Client: The target is a DUF3081 domain-containing protein from Gammaproteobacteria: MALHKYLSIFNRVIEHGERRNDKYHSHGLTAWHDFEGYTCFIGYRELTMTIYFHNKYTYDTPDRQTLTEFETLIDQLTNDKAFHG

The starting nanobody, numbered sequentially, is: DVQLVESGGGLVQPGGSLRLSCAASGRITSDTTMGWFRQAPGKEREFVVAIFGVYKLGDAVSLEGRFTISRDNAKNTVYLQINSLRPEDTAVYYCASTDNEDLDESDSEDFYDYWGQGTLVTVSS

The predicted pose of the binder on its target:
Amino acid sequence: MALHKYLSIFNRVIEHGERRNDKYHSHGLTAWHDFEGYTCFIGYRELTMTIYFHNKYTYDTPDRQTLTEFETLIDQLTNDKAFHG
Amino acid sequence: DVQLVESGGGLVQPGGSLRLSCAASGRITSDTTMGWFRQAPGKEREFVVAIFGVYKLGDAVSLEGRFTISRDNAKNTVYLQINSLRPEDTAVYYCASTDNEDLDESDSEDFYDYWGQGTLVTVSS
Repeated sequence: MALHKYLSIFNRVIEHGERRNDKYHSHGLTAWHDFEGYTCFIGYRELTMTIYFHNKYTYDTPDRQTLTEFETLIDQLTNDKAFHG
Repeated sequence: DVQLVESGGGLVQPGGSLRLSCAASGRITSDTTMGWFRQAPGKEREFVVAIFGVYKLGDAVSLEGRFTISRDNAKNTVYLQINSLRPEDTAVYYCASTDNEDLDESDSEDFYDYWGQGTLVTVSS
């Protein structure tokens, strides 16, 4: 799956989300990054997606249903003109 | 249409530091990729570092992490912090931008649609 859509949503949550405790919240997602900006995080419930240098990523959840819900939300937001516009 | 204007170049001593600026005008969004390239005398232009929104896409391994990109969305400006300067860093530094979605190509000149005129950095020997 192309990483562009995850990073585009990440950037939108950082730019437009509500800041709480150094994290940004929007549409059920949480976004934050390390100090240098090389590692980016997208949270959804207990799931954390970590995006590394050179387009590498991991998911930190044991729950397959939560991952499926996350991917569904990402696809919905990618196509949501109100979210992007 | 996007216009990019680099600034901050000049003469510096080896071991010093310099911060270059790239002021962007026109349509720049969180979906815009900004990159820095450089061209030393007699060499091909080479990739330095790129950023997509606030996410850093990577840098050239040969630069040993001495070059750091940052972005100030409020000022519509991208910076290149150059540390531990060496004579071989002497080059014209170019800022570039694109809304191209194929981020794996961000180290290629053909990925970028808009280019600045460049700013000269000279590191004395």

Consultant: Every structure and binding effect here is predicted; none is measured.

Client: What does K56Y do in the binder's CDR2?

Consultant: By the model, binding is about as likely, so the starting design remains the incumbent. Tyr56 trades lysine's contacts with target Glu36 for one with Phe53, while keeping Tyr38 and the backbone hydrogen bond to Gly37.

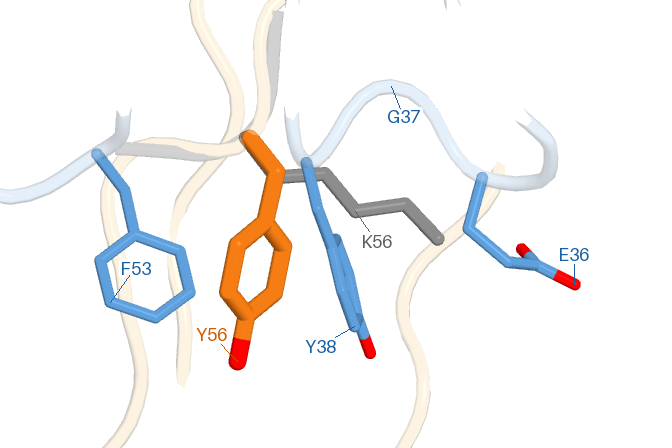
K56Y beside target Glu36, Gly37, Tyr38 and Phe53, with the old side chain gray, the new orange and target residues blue. Each close-up shows one of several predicted models, with close polar atoms joined by dashes; the discussion ignores those that don't recur across predictions.

Client: And F52Y/D59E/E101F, across CDR2 and CDR3?

Consultant: That variant is less likely to bind, by the model. In the incumbent, Phe52 lies against target His4, Leu7 and Ser8, Glu101 meets His4, and Asp59 grazes Tyr38 and Phe53. The variant cannot be placed reliably, so no single change takes the blame.

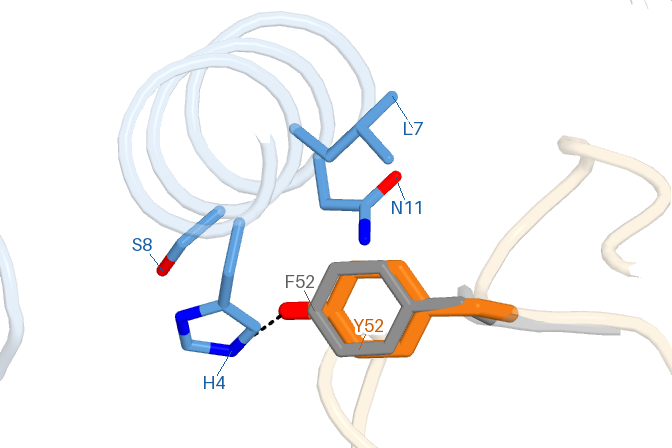
F52Y with target His4, Leu7, Ser8 and Asn11.

Client: What about V54A/Y55F/K56V in CDR2?

Consultant: The model makes this far more likely to bind, and it becomes the incumbent. Ala54 gives up target Ile14 but keeps Phe10 and its backbone bond to Asn11. Phe55 stays against target Leu7 and Cys40, and rests against Tyr52 instead of hydrogen-bonding to its backbone. Val56 releases target Glu36 while holding Gly37 and Tyr38.

Binder Leu57, Ala60 and Asp104 gain contacts with target Phe53, Tyr38 and His54 respectively, though binder Ser30 loses its backbone bond to Asn11. Less polar side chains may suit this largely hydrophobic patch, but the changes' contributions cannot be separated.

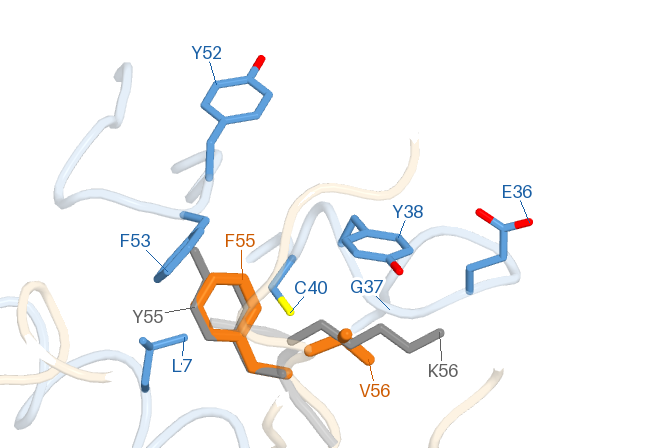
Y55F/K56V with target Leu7, Gly37, Tyr38, Cys40 and Tyr52.

Client: How does G53I/F55R/L103G fare?

Consultant: It is far less likely to bind, by the model, and has no dependable placement. Binder Gly53 gains bulk near target Asn11, Arg55 brings charge where phenylalanine meets target Leu7, and CDR3's Leu103 loses the side chain touching target His4. Any could hurt.

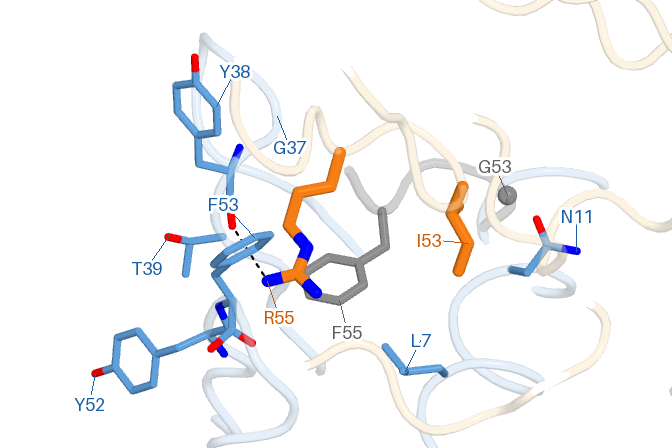
G53I/F55R with target Leu7, Asn11, Tyr38 and Tyr52.

Client: And D59V alone?

Consultant: Predicted binding becomes far less likely. Either residue only brushes target Tyr38, yet binder Leu57, Ala60 and Asp104 lose their recently gained packing. The aspartate may support CDR2's shape.

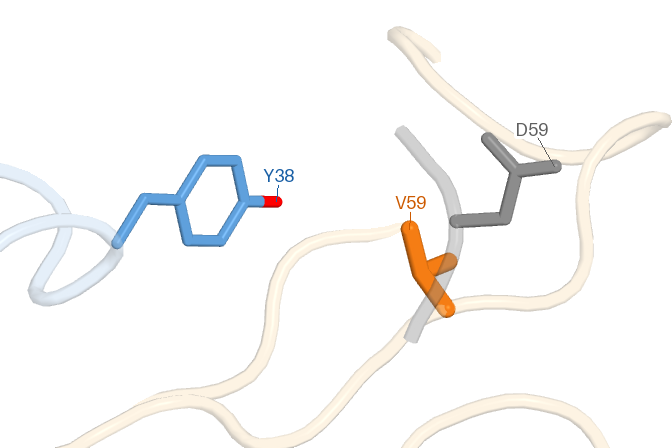
D59V near target Tyr38, with the old binder laid onto the new pose.

Client: What happens with A54N?

Consultant: The model finds it far less likely to bind. Asn54 retains the backbone bond to target Asn11 but loses alanine's contact with Phe10. A polar amide probably suits that aromatic neighbor poorly, whereas both alanine and valine nestle against it.

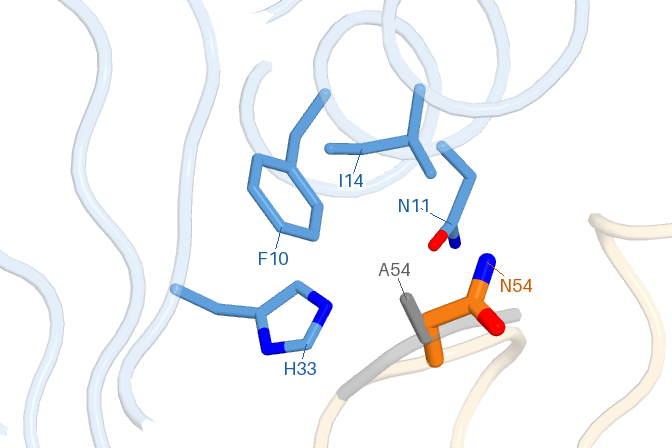
A54N with target Phe10, Asn11, Ile14 and His33.

Client: What of F52D/D104N/D107G?

Consultant: Binding is far less likely, by the model, with no trustworthy arrangement. A charge replaces the binder ring lying against target His4, Leu7 and Ser8, while CDR3 loses two carboxylates near target His54. Either region could be responsible.

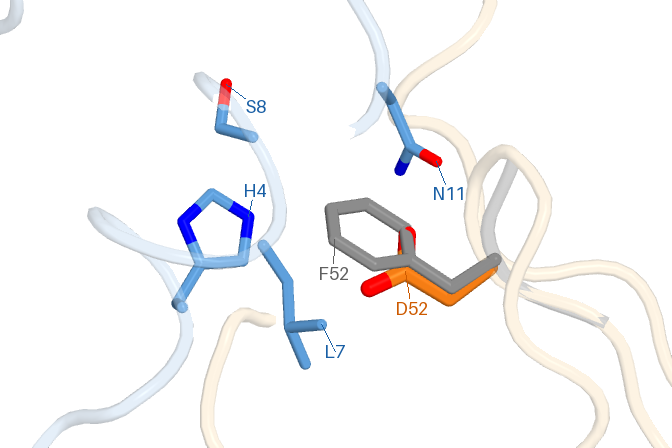
F52D laid onto the earlier design's pose, with target His4, Leu7, Ser8 and Asn11.

Client: How about L57I in CDR2?

Consultant: The modelled chance of binding is about the same, and the incumbent keeps Leu57. Both isomers touch target Phe53, which binder Asp107 also reaches in this variant. Either hydrophobic shape seems acceptable.

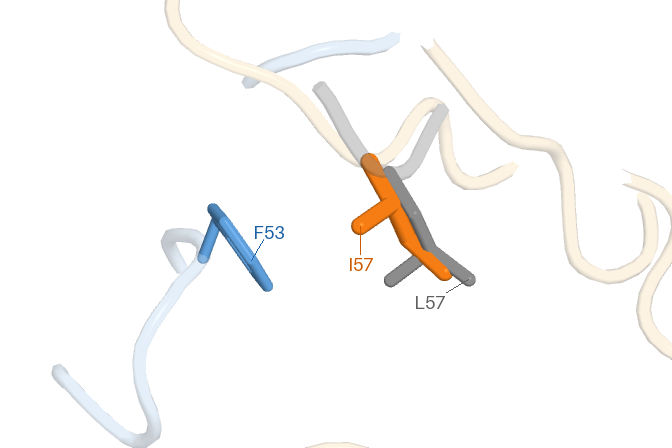
L57I beside target Phe53.

Client: And S106G in CDR3?

Consultant: This variant is more likely to bind, by the model, and becomes the incumbent. Like serine, Gly106 only skims target Phe53. However, binder Phe55 and Asp107 now lean against that ring, and Asp104 adds a backbone hydrogen bond to target His54. Glycine's flexibility may let its neighbors settle closer.

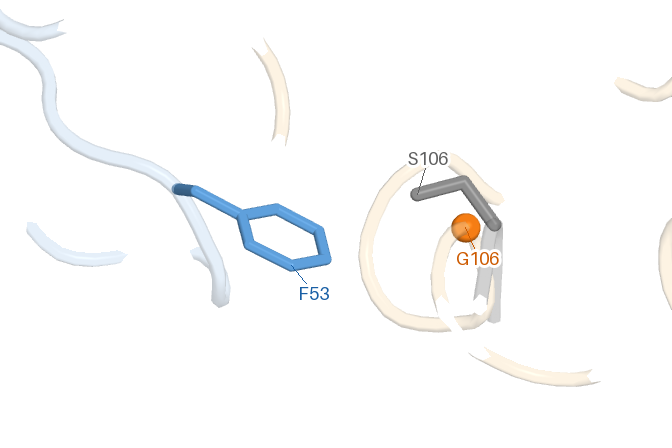
S106G beside target Phe53.

Client: What does S30P/F55I/D104Y give?

Consultant: A variant far less likely to bind, by the model, and of uncertain position. Proline constrains CDR1, Ile55 removes the ring contacting target Leu7, Cys40 and Ile51 through Phe53, and Tyr104 replaces an aspartate bonded to target His54. Their effects are entangled.

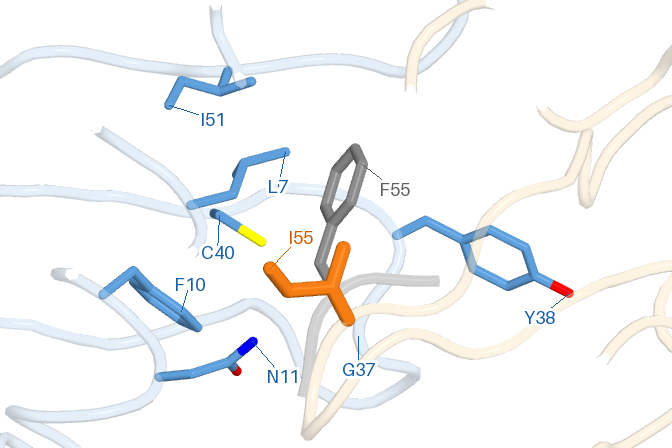
F55I with target Leu7, Phe10, Tyr38, Cys40 and Ile51.

Client: And G58A in CDR2?

Consultant: By the model, it is far less likely to bind. The residue itself hardly meets the target either way, but binder Ala54, Leu57 and Ala60 lose target Phe10, Phe53 and Tyr38 respectively. New hydrogen bonds from binder Ser30, Asp59 and Asp104 apparently fail to compensate. The added methyl may reshape the loop.

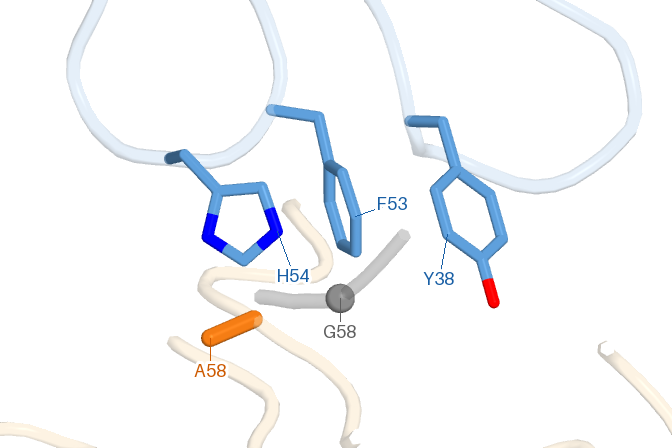
G58A with target Tyr38, Phe53 and His54.

Client: What about D107Q in CDR3?

Consultant: The predicted likelihood of binding falls sharply. Gln107 still touches target Phe53 but lacks aspartate's hydrogen bond to His54, and binder Asp104 loses its bonds to that histidine too. The short carboxylate may organize this polar network.

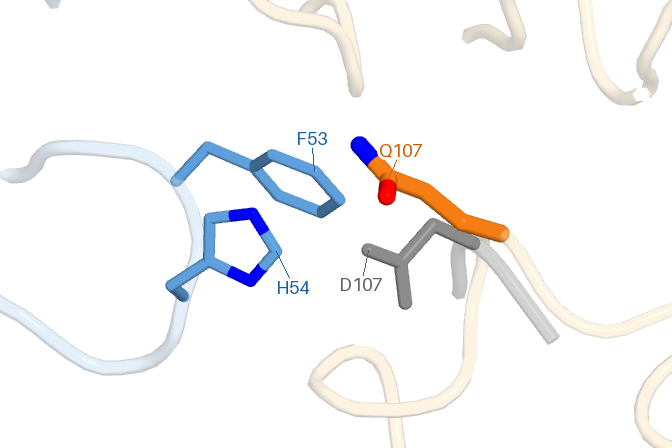
D107Q with target Phe53 and His54.

Client: How does D31Y/F55L/L103G compare?

Consultant: It is far less likely to bind, by the model, which cannot settle on a complex. The changes replace binder Asp31, hydrogen-bonded to target Ser8, along with Phe55's ring and Leu103's side chain beside target His4. This does not show whether Leu55 alone would be tolerated.

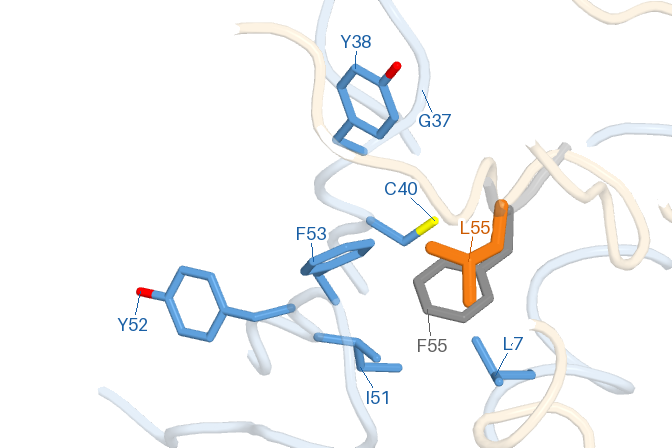
F55L with target Leu7, Cys40, Ile51, Tyr52 and Phe53.

Client: And S30N in CDR1?

Consultant: Binding is about equally likely in the model, so the incumbent stands. Serine grazes target Glu15, and asparagine grazes Arg12 as well, without engaging either firmly.

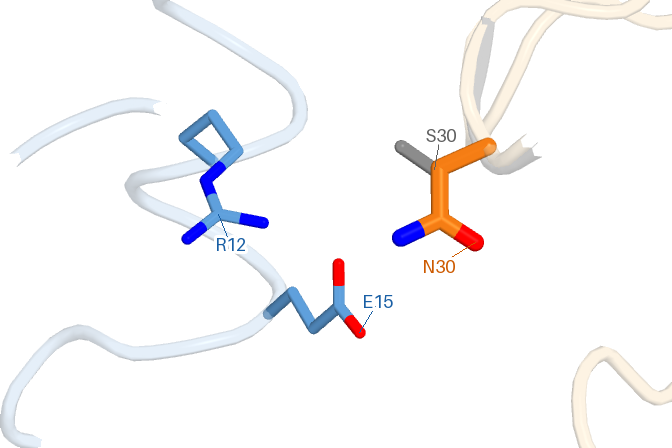
S30N with target Arg12 and Glu15.

Client: What does D107A do?

Consultant: It makes binding far less likely, by the model. Ala107 has no lasting hold on the target, and binder Asp104 again loses its hydrogen bonds to target His54. Since glutamine keeps the target Phe53 contact and also fares poorly, the histidine network is probably what matters.

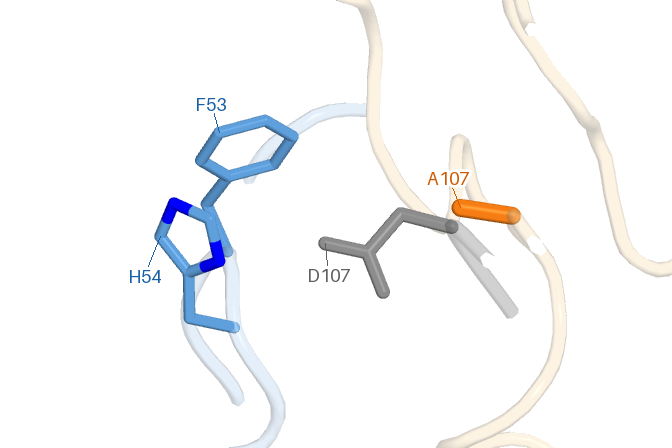
D107A with target Phe53 and His54.

Client: And F52L/L103N/D104S?

Consultant: The model rates it far less likely to bind and offers no reliable structure. Binder Phe52 and Leu103 both meet target His4 in the incumbent, while Asp104 engages His54 and Asn55. Lost hydrophobic surface, lost hydrogen bonding or both could explain it.

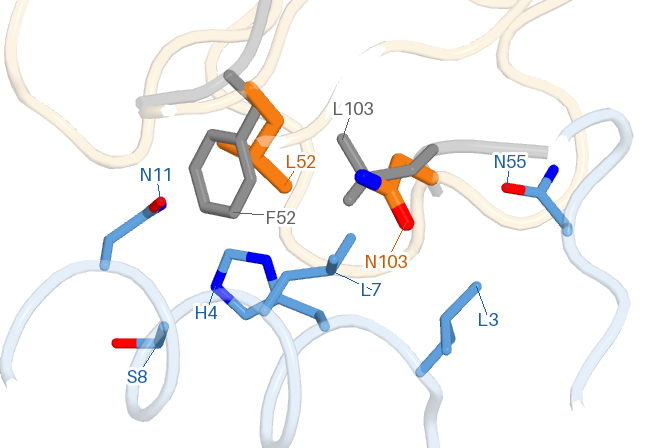
F52L/L103N with target His4, Leu7, Ser8 and Asn55.

Client: What about S30I?

Consultant: It is more likely to bind, by the model, and becomes the incumbent. Where serine only brushes Glu15, Ile30 lies along Asn11, Arg12 and Glu15 of the target helix, plausibly covering their side-chain carbons better than serine or asparagine can. Binder Asp31 gains a salt bridge to target Arg12, and framework Asn73 a hydrogen bond to Glu15.

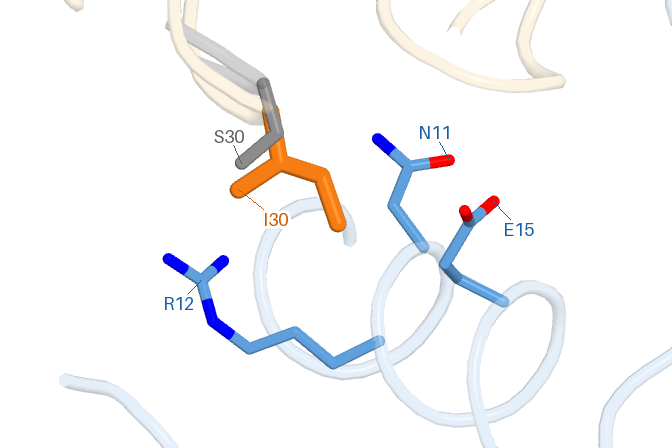
S30I with target Asn11, Arg12 and Glu15.

Client: Which design is best overall?

Consultant: The one carrying S30I/V54A/Y55F/K56V/S106G, which has a confidently predicted interface and is far more likely to bind than the start, by the model: DVQLVESGGGLVQPGGSLRLSCAASGRITIDTTMGWFRQAPGKEREFVVAIFGAFVLGDAVSLEGRFTISRDNAKNTVYLQINSLRPEDTAVYYCASTDNEDLDEGDSEDFYDYWGQGTLVTVSS

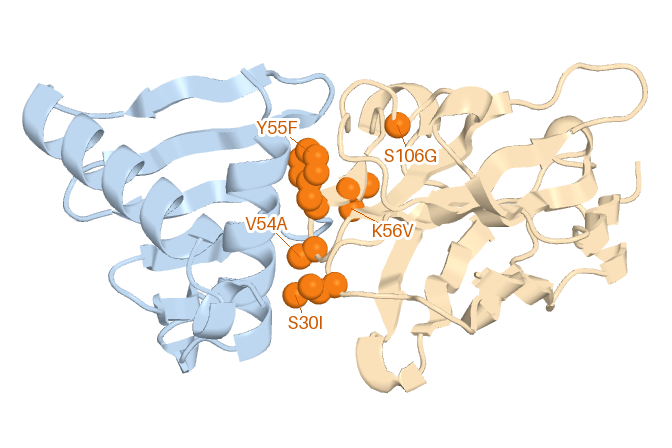
The final complex, with the target pale blue, the binder pale orange and side chains differing from the start as orange spheres.

Client: So what does this target want from a binder?

Consultant: The predictions favor a hydrophobic CDR2: Phe52 against the target helix, small Ala54 beside Phe10, Phe55 among Leu7, Cys40 and Ile51 through Phe53, Val56 by Tyr38, and leucine or isoleucine at binder position 57. The case for the two phenylalanines rests on contacts and combined changes only.

In CDR1, they favor nonpolar Ile30 along the helix and acidic Asp31 beside target Ser8 and Arg12. In CDR3, they favor Leu103 by target His4, flexible Gly106, and Asp104 and Asp107 bonded to target His54.

They disfavor asparagine at binder position 54, valine at 59, alanine at 58, and glutamine or alanine at 107. Binder Gly58 and Asp59 scarcely reach the target yet appear worth preserving, probably because they position the residues that do.